# Minibinder variants against the transcriptional regulator MraZ

The target is the transcriptional regulator MraZ from a Clostridiales bacterium.

Target sequence: MVKNVPDKGIHSQKKNSRIEDQQGADTTRRLGFIGVYNHSIDGKGRVIVPLPFRNLLGERIIVGVNMAQDSIAIYPYDVWEEKVDMLTKLSREDVSAEFFLARFAMYSFDGLGYDSQGRVLLPAALRELFLTNAQGVQVSGTTEYVRIISDEQARLEREQFNTRFPNPLEAISEIQARARMKSSEGS

Starting binder sequence: SVEDTPEVEQAIIEALLALFKAVLKEKEKMSEEEITGFMVMADDVYKGLMGGEDADEILEKVREKFEGVKLYDEAIEAVERVKEARERQ

Co-folded model of the target and the binder:
Amino acid sequence: MVKNVPDKGIHSQKKNSRIEDQQGADTTRRLGFIGVYNHSIDGKGRVIVPLPFRNLLGERIIVGVNMAQDSIAIYPYDVWEEKVDMLTKLSREDVSAEFFLARFAMYSFDGLGYDSQGRVLLPAALRELFLTNAQGVQVSGTTEYVRIISDEQARLEREQFNTRFPNPLEAISEIQARARMKSSEGS
Amino acid sequence: SVEDTPEVEQAIIEALLALFKAVLKEKEKMSEEEITGFMVMADDVYKGLMGGEDADEILEKVREKFEGVKLYDEAIEAVERVKEARERQ
Repeated sequence: MVKNVPDKGIHSQKKNSRIEDQQGADTTRRLGFIGVYNHSIDGKGRVIVPLPFRNLLGERIIVGVNMAQDSIAIYPYDVWEEKVDMLTKLSREDVSAEFFLARFAMYSFDGLGYDSQGRVLLPAALRELFLTNAQGVQVSGTTEYVRIISDEQARLEREQFNTRFPNPLEAISEIQARARMKSSEGS
Repeated sequence: SVEDTPEVEQAIIEALLALFKAVLKEKEKMSEEEITGFMVMADDVYKGLMGGEDADEILEKVREKFEGVKLYDEAIEAVERVKEARERQ
């Protein structure tokens, strides 16, 4: 019941880089992390990374934290390196950026890979910090990386969104109004 | 709401930065158990300081839970620096 997708990575990737705005083919794939998959953490702290995400992550990954530093993230190495470079430039003139960089780097773990079932070991320190008492997790694509959160964190985030944006259509209208004002001031 | 002044907030960031820089210099020589112990200790210190917890209470927790953890003395020093900054405001 496995689709033939994994074994045809090269051919499927070429097809997937097709027509729609595909000419960013060499980079389409950072932005191709989409979808949510529900999994559990096994007794050793491993989680399945779905094949579509593995195809985009490549062989060298960093397991660390998202930019908001509130969840576990798995990055392709080059994406992680771009984040470090950005923070490094900011940190030359800003001690808060330097602190964020130091923290981001400390939470980053290299040298991890997939086992034969497509599982990645989540470092114990990250599980202690972000997945305490988790029974299930969501493995989700968020733009340039894979995010891993507990089912409880996912529930809390939905509640926070509903509280902050009880009327999402009004929120979108306000965003559009700000964009129109900004264009007007820029002209 | 009552919270740390901007000067104390800066001192917290600087103390935490010094702690995290110390481990980055040594991380590649540390075992996974040492890294985990440090990260749990550093996170407790970070959350306590950023949350405005009393420095003496943070020190007591660190001494009780983390004696022997890699860079323990640096964590104690970081909290003490913030305590001094708070006493000056």

All structures and binding outcomes here are computed predictions, not experimental measurements.

## Step 1: Leu16Ile

Leu16Ile is predicted to be a large impairment against this target. In the starting design, our first reference, Leu16 lies on the binder's first helix and rests against the target's Phe99. With isoleucine, the binder can no longer be placed reliably. The two side chains are the same size, so shape is the likely problem: isoleucine branches closer to the backbone and suits a helix less well. Leu16 stays.

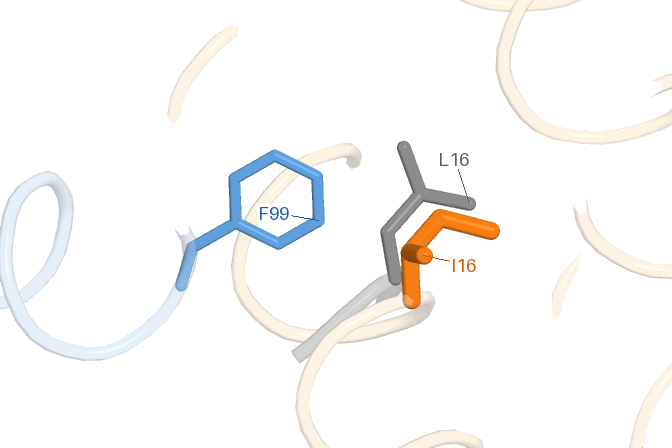
Leu16Ile beside the target's Phe99, with the old side chain in gray, the new one in orange and the target in blue. These views use one predicted model apiece and draw its polar contacts as dashes; the description keeps to bonds found in a majority of the models.

## Step 2: Met39Trp

Met39Trp is strongly unfavorable for predicted binding. From the binder's second helix, Met39 reaches among the target's Met106, Tyr107, Phe109 and Ala125. The tryptophan variant has no dependable docking arrangement. Presumably a flexible methionine can adapt to this space while a broad, rigid indole cannot. The reference is unchanged.

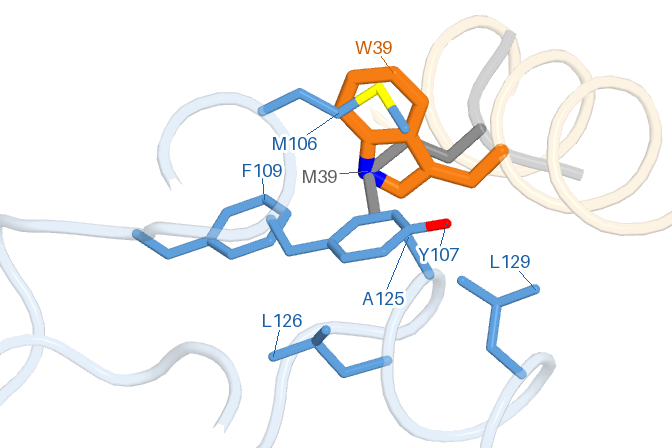
Met39Trp among the target's Met106, Tyr107, Phe109, Ala125, Leu126 and Leu129.

## Step 3: Glu14Gln

In modelled binding, the Glu14Gln variant is improved. Both side chains only graze the target's Val95 from the first helix, and the binder's Leu17 loses its contact with the target's Phe99, so the contacts do not explain the gain. One possibility is that removing a negative charge helps near the target's Glu98, about a helical turn from Val95. This variant becomes the reference.

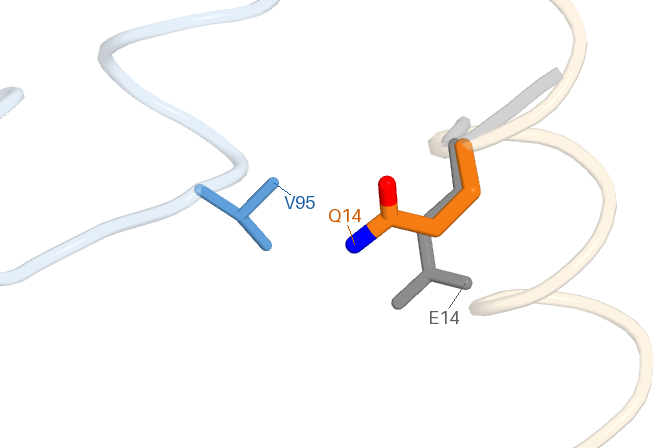
Glu14Gln next to the target's Val95.

## Step 4: Asp43Gly

The Asp43Gly variant's predicted affinity sinks far below the reference. Asp43, on the second helix, forms a salt bridge with the target's Arg103, hydrogen-bonds to its Tyr107 and touches its Leu129. With glycine, no convincing complex emerges. Glycine removes the whole side chain and also tends to loosen a helix, and either effect could contribute. Asp43 is retained.

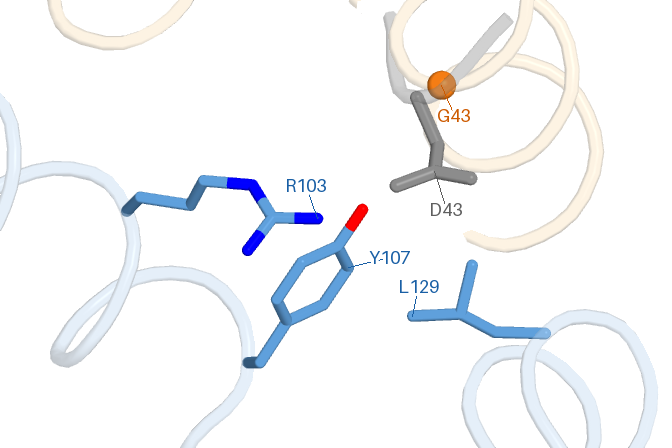
Asp43Gly with the target's Arg103, Tyr107 and Leu129.

## Step 5: Gln10Phe and Lys27Ile

With Gln10Phe and Lys27Ile included, the binder is expected to fall far short of the reference. Early in the first helix, Phe10 settles against the target's Val95, which glutamine only brushed. Near the other end, Lys27 had hydrogen-bonded to the backbone of the target's Met106 and Ser108 and leaned on its Phe109. Isoleucine has no side-chain donor and merely skims the target's Asn4.

Nearby packing also shifts, with both gains and losses. The missing hydrogen bonds are the likeliest cause, although the pair does not isolate them. Neither mutation is kept.

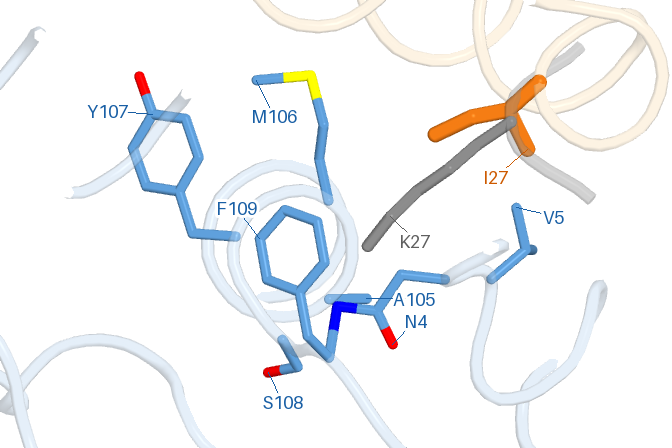
Lys27Ile with the target's Asn4, Val5 and the stretch from Ala105 to Phe109.

## Step 6: Phe20Met

Following Phe20Met, the complex shows essentially unchanged predicted binding. Phe20, on the first helix, lies across the target's Phe99, Ala102, Arg103 and Met106. Methionine keeps all but Met106, which the binder's Lys27 now leans against, amid other shifts in packing. The site seems to accept a hydrophobic side chain without a ring. The reference keeps Phe20.

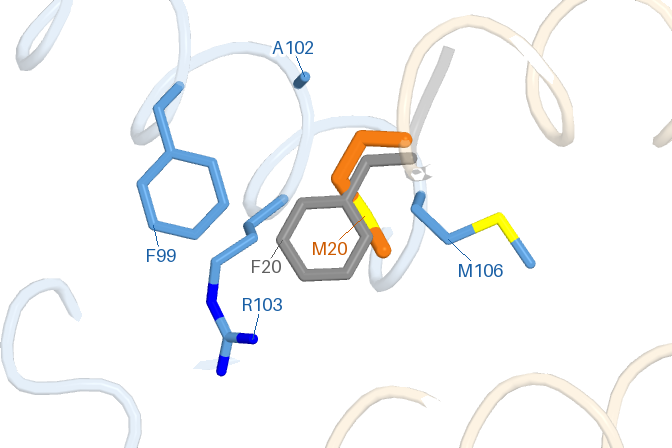
Phe20Met facing the target's Phe99, Ala102, Arg103 and Met106.

## Step 7: Gln14Met and Phe20Ile

Gln14Met with Phe20Ile gives a predicted improvement. Met14 makes a fuller contact with the target's Val95 than glutamine did, while Ile20 reaches the same target residues as phenylalanine. The binder's Leu17 also regains the target's Phe99, and the binder's Thr36 meets the target's Glu128. Slightly different seating of the helices may account for the gain, but neither mutation can be credited alone. Both enter the reference.

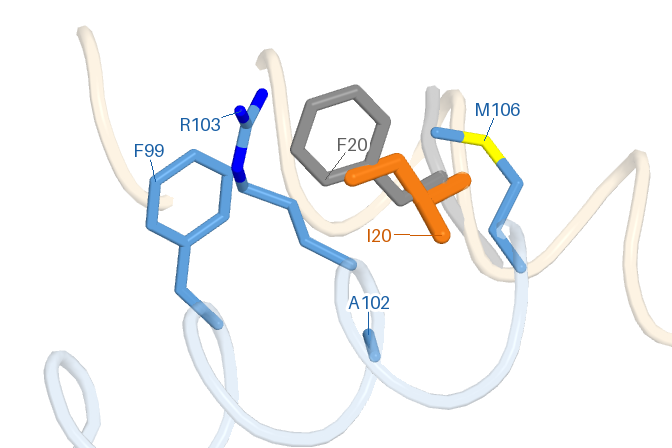
Phe20Ile facing the target's Phe99, Ala102, Arg103 and Met106.

## Step 8: Val23Ala

Val23Ala is favorable for computed binding. This first-helix position touches the target's Met106 with either side chain, so the differences lie around it. The binder's Lys27 adds a hydrogen bond to the backbone of the target's Ala105 and trades contact with Phe109 for Met106, while the binder's Ile20 loses the target's Phe99 and Met106. Alanine is smaller and a better helix former than valine, which may let this end of the helix sit more comfortably. Ala23 is carried forward.

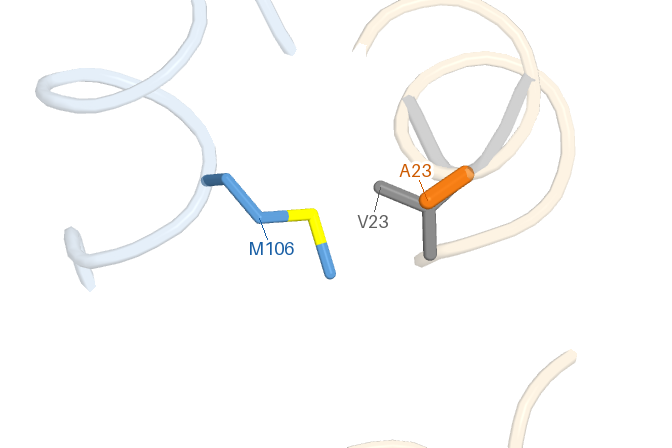
Val23Ala beside the target's Met106, with the old binder laid onto the new pose.

## Step 9: Gln10Arg and Glu28Arg

As far as predicted binding goes, the variant with Gln10Arg and Glu28Arg is about unchanged. Arg10 only brushes the target's Val95, as glutamine did, and binder position 28 has no consistent partner with either charge. The binder's Lys27 regains the target's Phe109 without evident benefit. Both mutated sites appear peripheral, and neither arginine is kept.

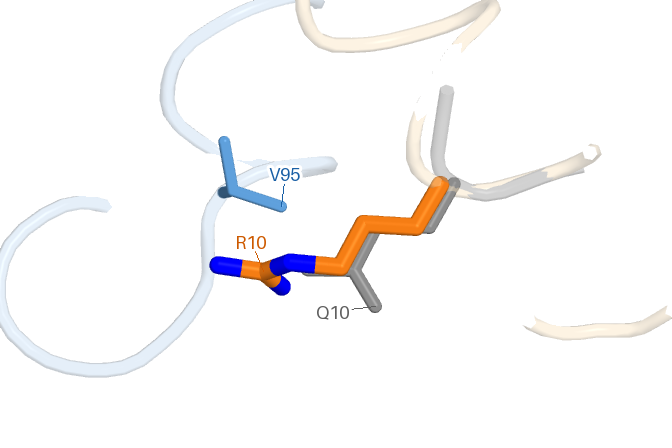
Gln10Arg near the target's Val95.

## Step 10: Lys27His and Asp43Gln

With Lys27His and Asp43Gln, modelled affinity drops far below the reference. The variant has no trustworthy placement, so only the old contacts can guide us. Lys27 had hydrogen-bonded to the backbone of the target's Ala105, Met106 and Ser108, an arrangement that the shorter, mostly neutral histidine probably cannot reproduce.

Asp43 touches only the target's Leu129 in this reference, so its earlier salt bridge is apparently not indispensable. Either mutation could still be responsible, and both are dropped.

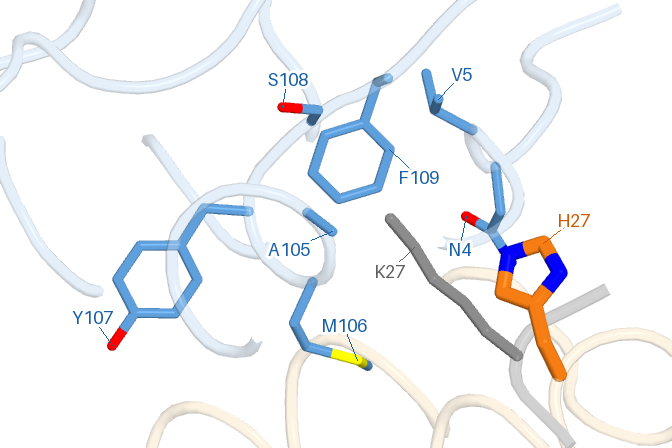
Lys27His, with the variant laid onto the earlier design's pose, near the target's Asn4, Val5 and Ala105 to Phe109.

## Step 11: Ile20Phe and Met39Ala

Carrying Ile20Phe and Met39Ala, the binder is expected to outbind the reference. Ile20 was touching only the target's Ala102 and Arg103, whereas the phenylalanine ring also reaches Phe99, Met106 and Tyr107. Ala39 gives up the target's Met106 and Ala125 but keeps Tyr107 and Leu129.

Elsewhere, the binder's loop residue Met30 meets the target's Met106, and the target's Arg103 recovers its salbridge partner, Asp43, while losing the binder's Tyr46. Shrinking position 39 plausibly complements the larger ring at 20, though their contributions are not separated. Both mutations join the reference.

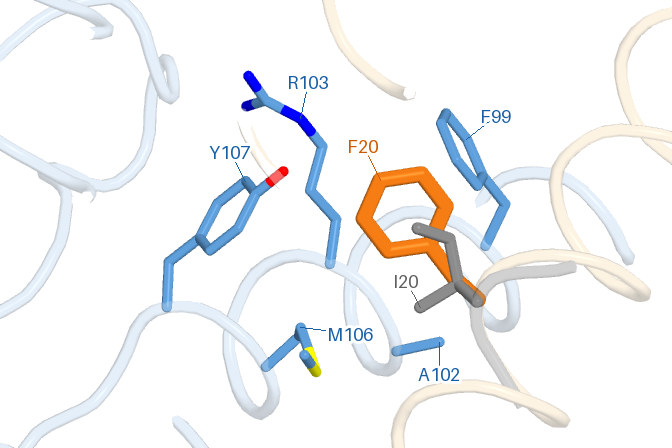
Ile20Phe with the target's Phe99, Ala102, Arg103, Met106 and Tyr107.

## Step 12: Met14Val

After Met14Val, the complex shows much the same computed binding. The shorter valine only just reaches the target's Val95, against which methionine rested, and the other contacts hold. Close packing here therefore seems to contribute little. Met14 stays in the reference.

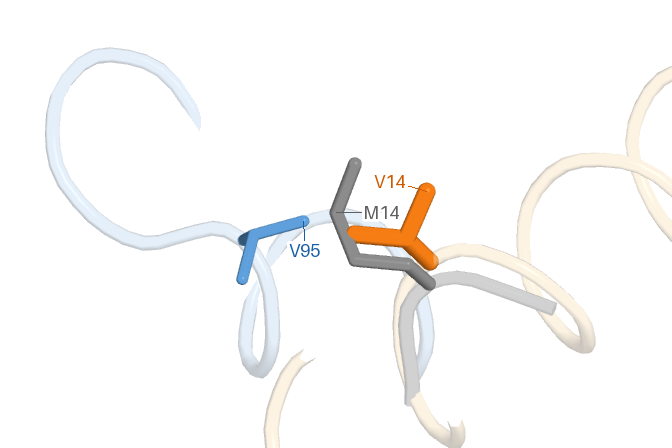
Met14Val next to the target's Val95.

## Step 13: Ile35Phe and Thr36Arg

Ile35Phe with Thr36Arg amounts to a predicted impairment. On the second helix, Ile35 touched only the target's Phe109, and the new ring spreads onto Met106, Tyr107 and Ala125 as well. Arg36 lies along the target's Ala124, Ala125 and Glu128 but lacks threonine's hydrogen bond to the Ala125 backbone.

Among other shifts, the binder's Lys27 loses its bond to the target's Ala105, and the binder's Met30 leaves the target's Met106. The added bulk may buy contact at the expense of well-placed hydrogen bonds. Neither mutation is kept.

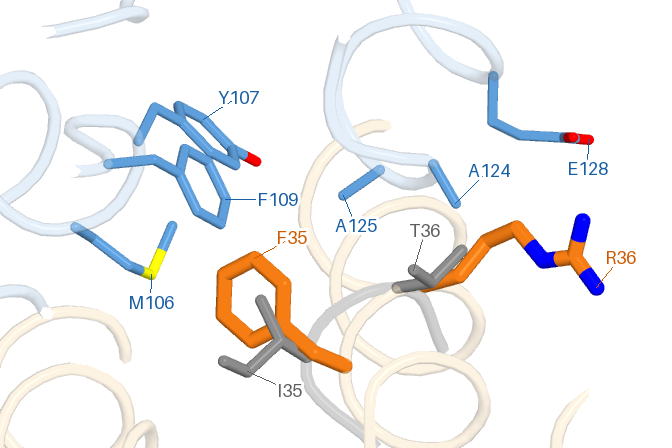
Ile35Phe and Thr36Arg with the target's Met106, Tyr107, Phe109, Ala124, Ala125 and Glu128.

## Step 14: Leu24Trp and Ala39Tyr

Leu24Trp with Ala39Tyr is strongly unfavorable for modelled binding. On the first helix, Leu24 fitted against the target's Ala102, Ala105 and Met106, but tryptophan retains only Ala105. Tyr39 touches more of the target than alanine did and hydrogen-bonds to its Met106 backbone, yet the binder's Phe20 and Met30 lose the target's Ala102 and Met106, respectively.

The large rings probably disturb the fit. That would agree with the earlier tryptophan at 39, although Trp24 may share the blame. The reference stands.

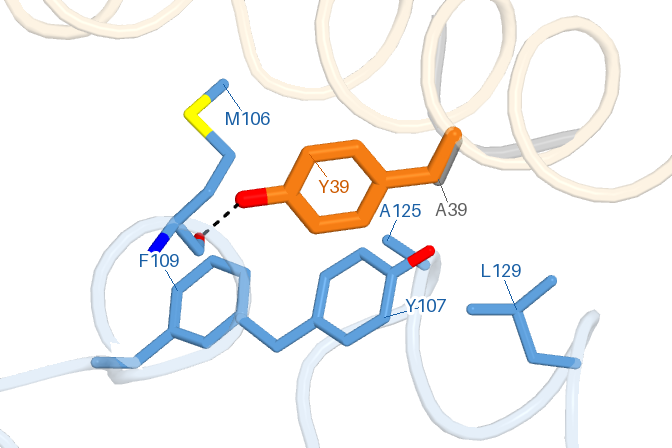
Ala39Tyr among the target's Met106, Tyr107, Phe109, Ala125 and Leu129.

## Step 15: Met14Ser

The Met14Ser variant's predicted affinity stays about level with the reference. Small, polar serine makes only a glancing contact with the target's Val95. Since methionine, valine and serine perform alike, while glutamine improved on glutamate, avoiding negative charge may matter more here than size or hydrophobicity. Met14 is retained.

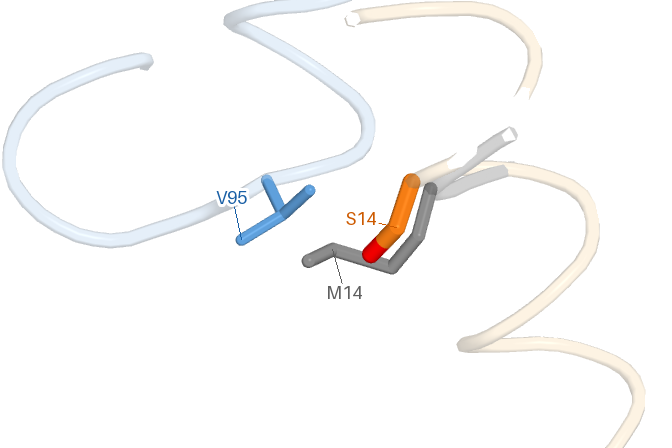
Met14Ser next to the target's Val95.

## Step 16: Glu32Tyr and Thr36Ile

With Glu32Tyr and Thr36Ile present, the binder is predicted to underperform the reference. Early in the second helix, Tyr32 preserves glutamate's contact and backbone hydrogen bond with the target's Ala124. Ile36 touches the target's Ala124 and Ala125, but loses Glu128 and the hydrogen bond to the Ala125 backbone. Both replacements of Thr36 thus lose that bond and accompany a setback, which suggests that its hydroxyl matters, although neither was tested alone. These mutations are not kept.

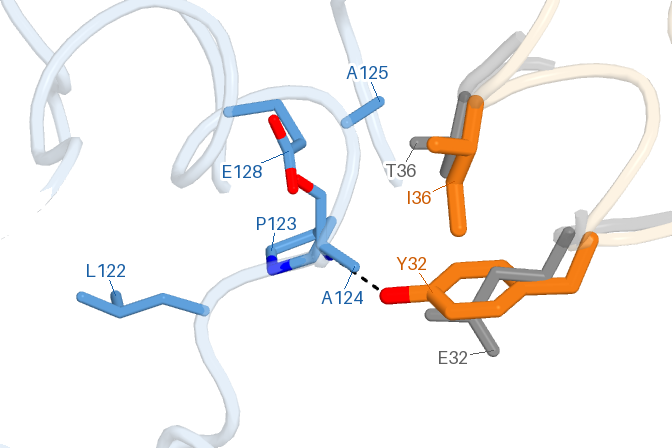
Glu32Tyr and Thr36Ile with the target's Leu122, Pro123, Ala124, Ala125 and Glu128.

## The final design and what MraZ asks of a binder

The best design is the reference from step 11, with far better predicted binding than the start and a confidently modelled interface. Its net mutations are Glu14Met, Val23Ala and Met39Ala, since position 20 has returned to phenylalanine.

Final binder sequence: SVEDTPEVEQAIIMALLALFKAALKEKEKMSEEEITGFAVMADDVYKGLMGGEDADEILEKVREKFEGVKLYDEAIEAVERVKEARERQ

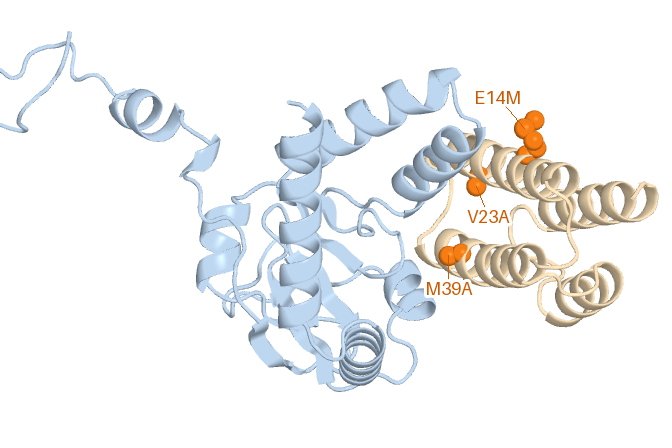
The whole final complex, with the target in pale blue, the binder in pale orange and the side chains that differ from the start as orange spheres.

The predictions favor a hydrophobic stripe on the binder's first helix, where Ile13, Leu16, Leu17, Phe20 and Leu24 follow the target helix from Val95 to Tyr107. Leucine is strongly preferred to isoleucine at 16, and alanine to valine at 23. Position 20 accepts several hydrophobic side chains, and 14 tolerates varied uncharged ones. On the second helix, Ile35, Phe38, Val40 and Tyr46 extend the nonpolar surface, with a small alanine at 39 alongside Phe20.

Around this core, the models favor polar side chains that engage the target's backbone: Lys27 at the target's Ala105, Met106 and Ser108, and Thr36 at its Ala125, though the evidence for both comes from paired mutations. The binder's Lys21 and Asp43 supply opposite charges to the target's Glu98 and Arg103.

The predictions argue against large aromatics at binder position 39, glycine at 43 and glutamate at 14, and more tentatively against added bulk at 24 or 35 and replacement of Lys27 or Thr36. Overall, they favor a close fit that preserves hydrogen bonds to the target's backbone over bigger side chains that simply touch more of it.